Interviewer: This site on an acyl-CoA thioesterase from Eubacteriales mixes greasy side chains with charged ones and exposed backbone, much of it in loops. How does a small helical binder cover the greasy parts while satisfying the polar ones?

The target sequence is: MEVKTQKDSYTVMTELVLSSHVNGSGRLFGGQLMSWMDIAGAICAKRHANCEVVTASAHQLEFFNPALPNDIIIITAEIYNVGRTSMKVHVNVSVEEYGKDRNKTIKTCSAVFVYVAIDKDGIKHQVPKLRLEDGTVLGKSE

The starting 68-residue minibinder is: SEEELEEAKQKFLEGAAHVIDWYEAFEVQKELKKVKSMEELEELAEEVIKRYGLSDEEVEEIRRIMRQ

Designer: It begins by presenting its first two helices and the loop between them. Every structure and outcome here comes from prediction, with nothing measured. Each trial is compared with the current lead, initially the starting design.

Interviewer: What happens with D21I and A25R?

Designer: Binder Asp21 hydrogen-bonds to target Asn23 and forms a salt bridge with Arg27, while binder Ala25 rests on target Phe63. Predicted affinity is lower. No reliable pose emerges, but isoleucine cannot make those polar bonds, and arginine may crowd Phe63.

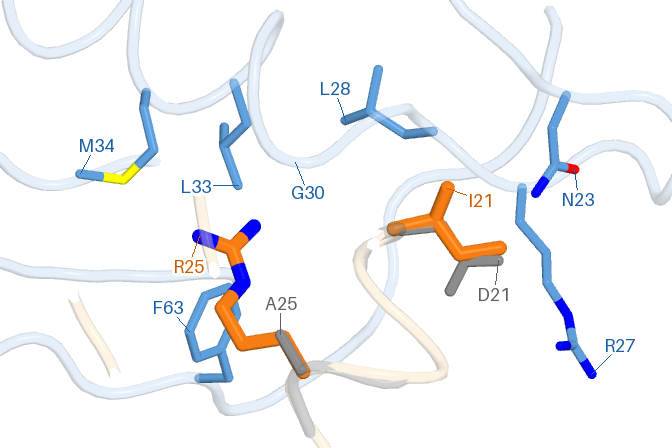
D21I and A25R overlaid on the earlier pose near target Asn23, Arg27 and Phe63, with old side chains gray, new ones orange and target residues blue. The close-ups each come from a single predicted structure, whose polar contacts are dashed; some don't hold up in repeat predictions, and the text doesn't count them.

Interviewer: And E14D with W22F?

Designer: Binder Glu14 touches target Ala58. Binder Trp22 makes a backbone hydrogen bond with target Leu28 and spreads over Leu33, Phe63, Asn65, Pro66 and Thr108. The pair is computed to be about neutral, so the lead stays. The pose is uncertain, though both substitutions preserve chemical character.

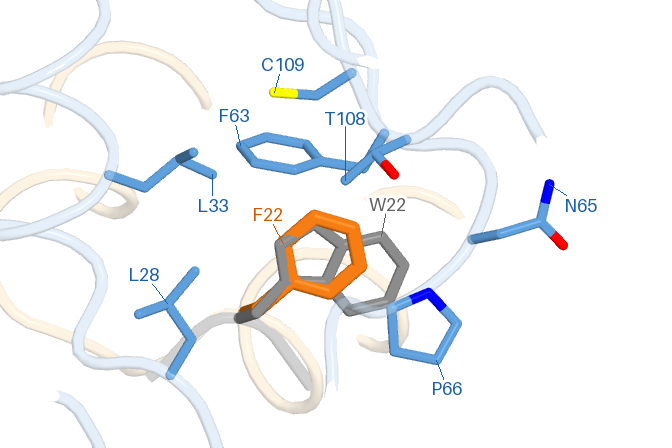
W22F beside target Leu28, Leu33, Phe63 and Pro66.

Interviewer: How about Q10E and E24F?

Designer: Binder Gln10 hydrogen-bonds to the backbone of target Gln60 and Leu61, and binder Glu24 only grazes target Arg27. The calculation disfavors the pair. Without a dependable pose I can only infer that losing glutamine's hydrogen-bond donor, or the acid near Arg27, is costly.

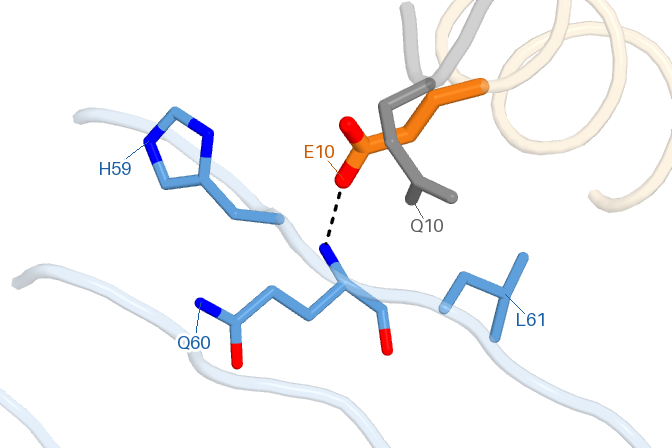
Q10E beside target His59, Gln60 and Leu61.

Interviewer: Suppose E24F comes with D21E instead?

Designer: Both original acids lie by target Arg27, Asp21 bonded to it and Glu24 at its fringe. Predicted affinity is again lower, with no trustworthy pose. Glutamate's extra length may spoil the geometry at 21, but E24F, shared with the previous trial, could explain both results.

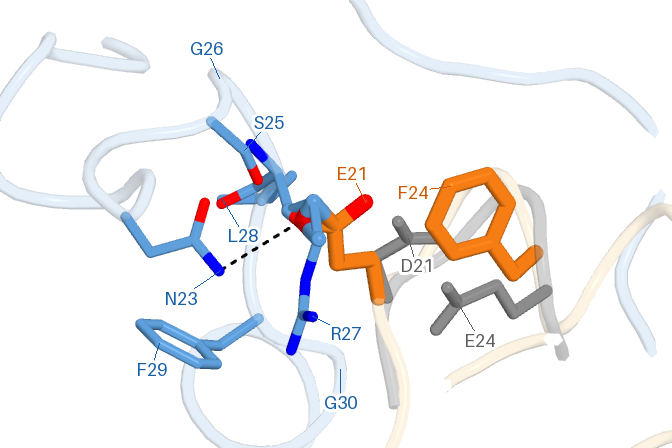
D21E and E24F near target Asn23 and Arg27.

Interviewer: What about L13F and E24D?

Designer: Binder Leu13 lies against target Leu61 and Phe63, and Glu24 has its marginal contact with Arg27. This is computed to be unfavorable. The placement is unresolved, so an oversized ring at 13 and a shortened acid at 24 both remain possible causes.

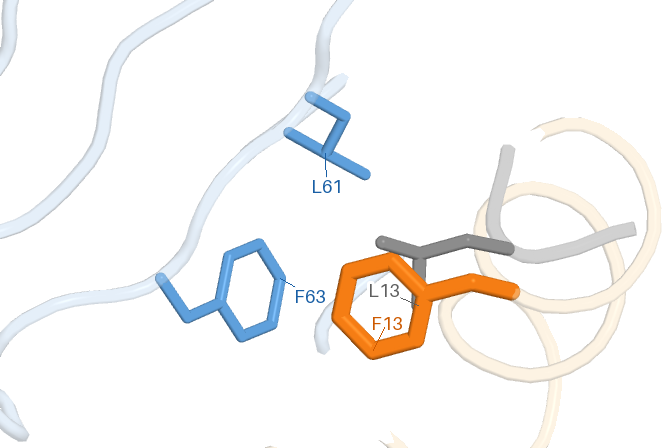
L13F beside target Leu61 and Phe63.

Interviewer: Where do A17V and W22T lead?

Designer: Binder Ala17 touches target Met34 and Phe63 and makes a backbone hydrogen bond with Gly31. Trp22 covers the stretch from target Leu33 to Pro66. Predicted affinity is far higher, and this becomes the current lead. Val17 keeps its contacts and adds target Gly30 and Leu61, while Thr22 retains the backbone bond and nestles against Leu28 and Leu33. Fuller packing at 17 and less bulk at 22 may seat the binder better, though their contributions cannot be separated.

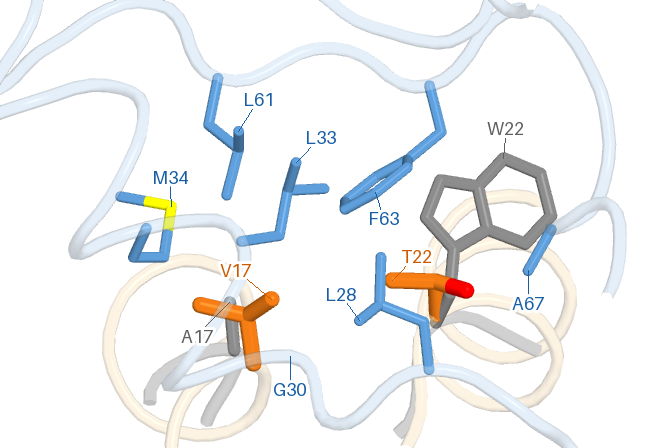
W22T and A17V among target Leu28, Gly30, Leu33, Met34, Leu61 and Phe63.

Interviewer: From that lead, what do D21R and Q29F do?

Designer: Asp21 still pairs with target Asn23 and Arg27. Binder Gln29 lies along target Glu62 and Phe63, hydrogen-bonding to the latter's backbone. The calculation strongly disfavors the change and yields no firm pose. Arginine probably repels Arg27, and a phenyl ring cannot replace glutamine's hydrogen bond.

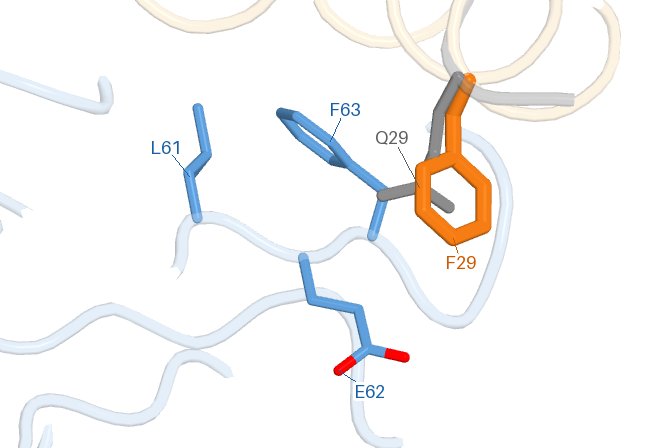
Q29F overlaid on the earlier pose beside target Leu61, Glu62 and Phe63.

Interviewer: Take E14M and T22V.

Designer: In this lead, binder Glu14 touches target Leu61 and bonds to the Gln60 backbone, while Thr22 sits on target Leu28 and Leu33. The pair is computed to be favorable and is carried forward as the current lead. Met14 reaches across target Met34, Ala58, His59 and Leu61. Val22 adds target Phe63, and binder Glu24 gains a salt bridge with Arg27. Both substitutions put nonpolar groups against largely greasy surface, which plausibly explains their joint benefit.

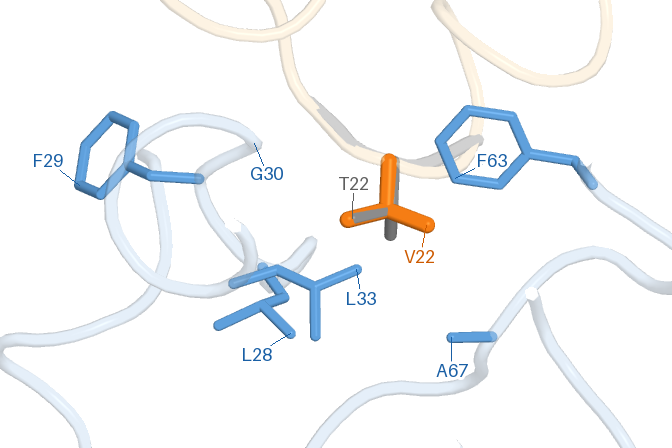
T22V beside target Leu28, Leu33 and Phe63.

Interviewer: How do A25L and F26A fare?

Designer: Ala25 touches target Phe63, and binder Phe26 covers Phe63, Asn65 and Pro66. Predicted affinity is much lower. Both replacements touch only Phe63. Binder Gln29 gains a bond to the target Leu61 backbone, but the first helix loses contacts: Met14 with target His59, Val17 with Leu61, and His18 with Met34. That suggests a shifted binder as well as a lost ring.

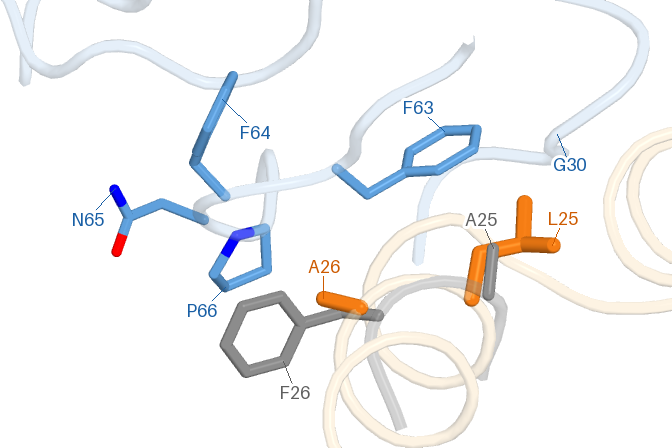
A25L and F26A near target Phe63, Asn65 and Pro66.

Interviewer: And A25L with Y23G?

Designer: Binder Tyr23 leans on target Arg27 and Pro66, and Ala25 on Phe63. This pair is strongly disfavored by the calculation. Gly23 hardly reaches either partner and may loosen its helix. Leu25 stays on Phe63, and the same first-helix contacts disappear.

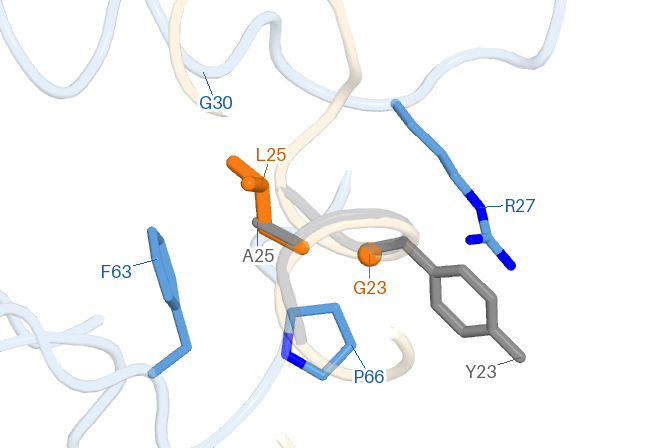
Y23G and A25L near target Arg27, Phe63 and Pro66.

Interviewer: What if A25L accompanies E61A?

Designer: Ala25 has its Phe63 contact, whereas binder Glu61, in the fourth helix, has no consistent target partner. The result is computed to be unfavorable. Ala61 also stays clear, so this comes close to isolating Leu25. Those first-helix contacts vanish again, suggesting that extra bulk against target Phe63 levers that helix out of place.

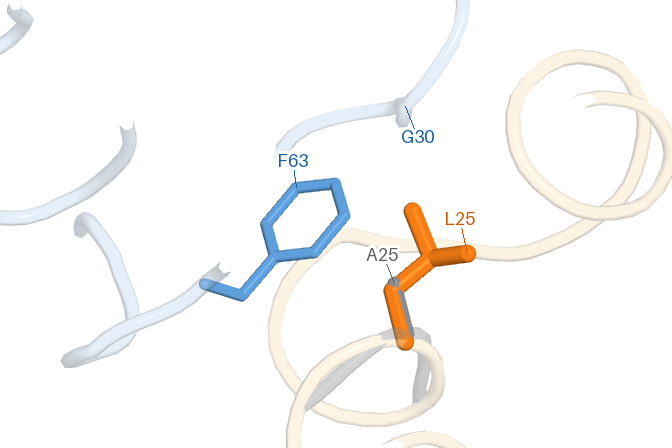
A25L beside target Gly30 and Phe63.

Interviewer: What comes of Q10F and V17H?

Designer: Gln10 touches target Gln60 and bonds to the Leu61 backbone. Val17 fits among target Gly30, Met34, Leu61 and Phe63. Predicted affinity is far lower, and the pose is unreliable. Phenylalanine cannot supply the side-chain hydrogen bond, and histidine is probably too large and polar for valine's niche.

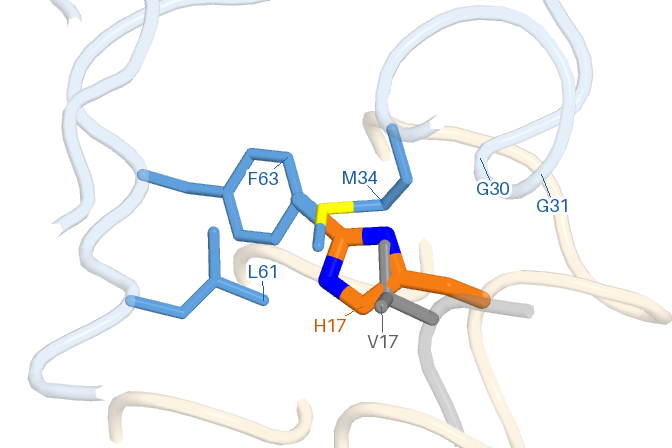
V17H among target Gly30, Met34, Leu61 and Phe63.

Interviewer: Consider F26A with Q29T.

Designer: Phe26 spans target Phe63, Asn65 and Pro66, while Gln29 meets Glu62 and Phe63. The pair is computed to be very unfavorable. Thr29 preserves glutamine's contacts, backbone bond included, but Ala26 keeps only Phe63. Binder Val17 and His18 lose some packing and Glu24 its salt bridge, although Gln10 gains target Leu61 and binder Lys33 pairs with target Glu62. The missing ring seems the likelier cause.

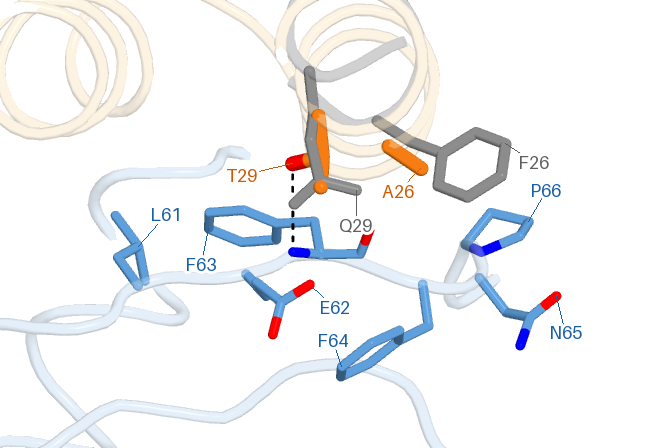
F26A and Q29T along target Glu62, Phe63, Asn65 and Pro66.

Interviewer: What about L13I and V22A?

Designer: Leu13 contacts target Leu61 and Phe63, and Val22 contacts target Leu28, Leu33 and Phe63. The calculation disfavors this heavily. Ile13 loses Phe63, Ala22 retains only its backbone bond, and binder Met14 leaves target Met34. A new bond from Gln29 to the target Leu61 backbone apparently cannot offset such thinning of the hydrophobic core.

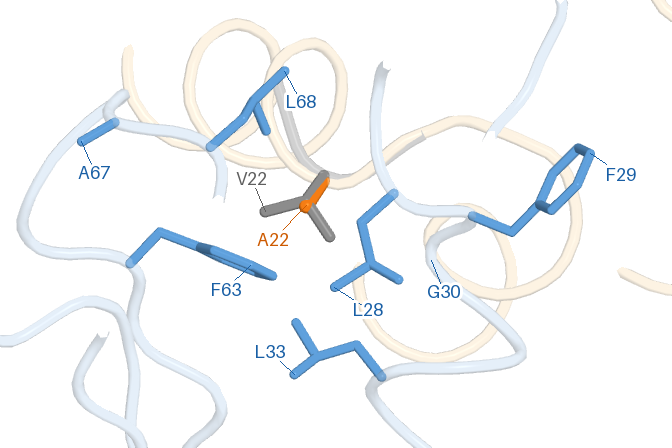
V22A beside target Leu28, Leu33 and Phe63.

Interviewer: And I20V with F26G?

Designer: Binder Ile20, in the loop, makes a backbone hydrogen bond with target Gly30, and Phe26 covers Phe63, Asn65 and Pro66. Predicted affinity is lower. Val20 keeps its bond and Gln29 gains one to the target Leu61 backbone, but Gly26 merely brushes Phe63, again pointing to the ring. The contacts do not clearly explain why this costs less than the F26A trials.

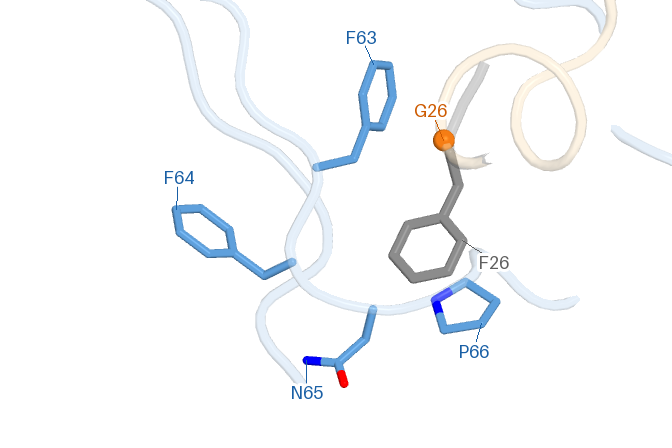
F26G beside target Phe63, Asn65 and Pro66.

Interviewer: How does M14F with F26Y compare?

Designer: Met14 lies over target Met34, Ala58, His59 and Leu61, and Phe26 over Phe63, Asn65 and Pro66. Predicted affinity is essentially unchanged, so the lead stands. Phe14 loses His59, Tyr26 adds target Phe64, and binder Val22 picks up target Leu68. Both positions may tolerate a similar large side chain, or the effects may cancel.

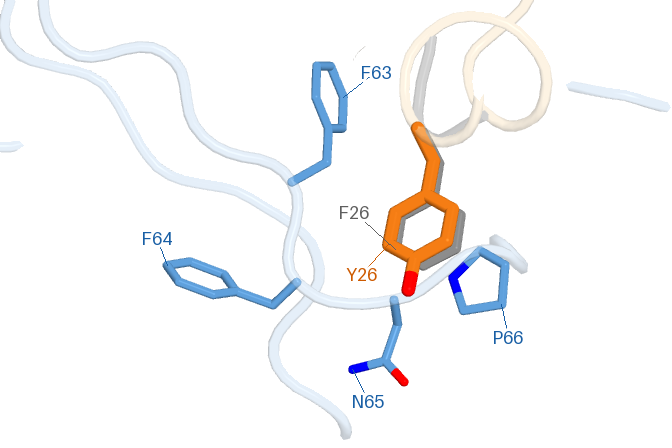
F26Y beside target Phe63, Phe64, Asn65 and Pro66.

Interviewer: What do L13D and D21Y give?

Designer: Leu13 sits on target Leu61 and Phe63, and Asp21 engages target Asn23 and Arg27. The pair is computed to be strongly unfavorable, with no credible pose. It likely forces a charge onto greasy surface while removing one that had a partner.

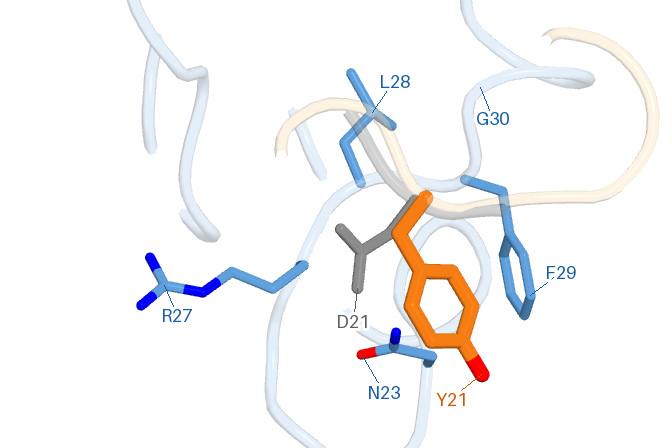
D21Y near target Asn23 and Arg27.

Interviewer: Which design comes out best overall?

Designer: The lead carrying E14M, A17V and W22V, the last reached through threonine. Its predicted affinity is far higher than the starting design's, and its interface is modelled with confidence.

Its sequence is: SEEELEEAKQKFLMGAVHVIDVYEAFEVQKELKKVKSMEELEELAEEVIKRYGLSDEEVEEIRRIMRQ

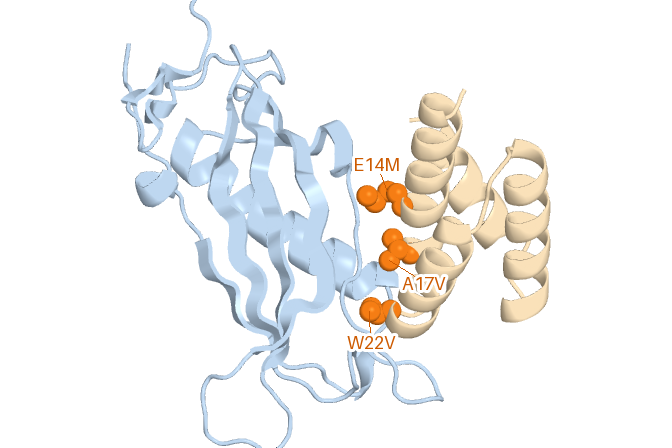
The whole final complex, with the target pale blue, the binder pale orange and side chains that differ from the start as orange spheres.

Interviewer: So what does this target want from a binder?

Designer: The predictions favor well-fitted hydrophobic packing around target Phe63, Leu61, Met34, Leu33 and Leu28. On the binder, that means leucine at 13, a large nonpolar residue at 14, valine at 17 and 22, a small residue at 25, and aromatic rings at 23 and 26 toward target Pro66. Backbone bonds from binder 17, 20 and 22 hold target Gly31, Gly30 and Leu28. Around that core, they favor Asp21 and Glu24 facing target Arg27, and side chains at 10 and 29 that can hydrogen-bond to exposed backbone.

Since the substitutions come in pairs, individual preferences remain inferences. The predictions argue against bulk at 25, charged or bulky polar groups in the core, trimming 22, 23 or 26 to alanine or glycine, and giving up the acids beside Arg27.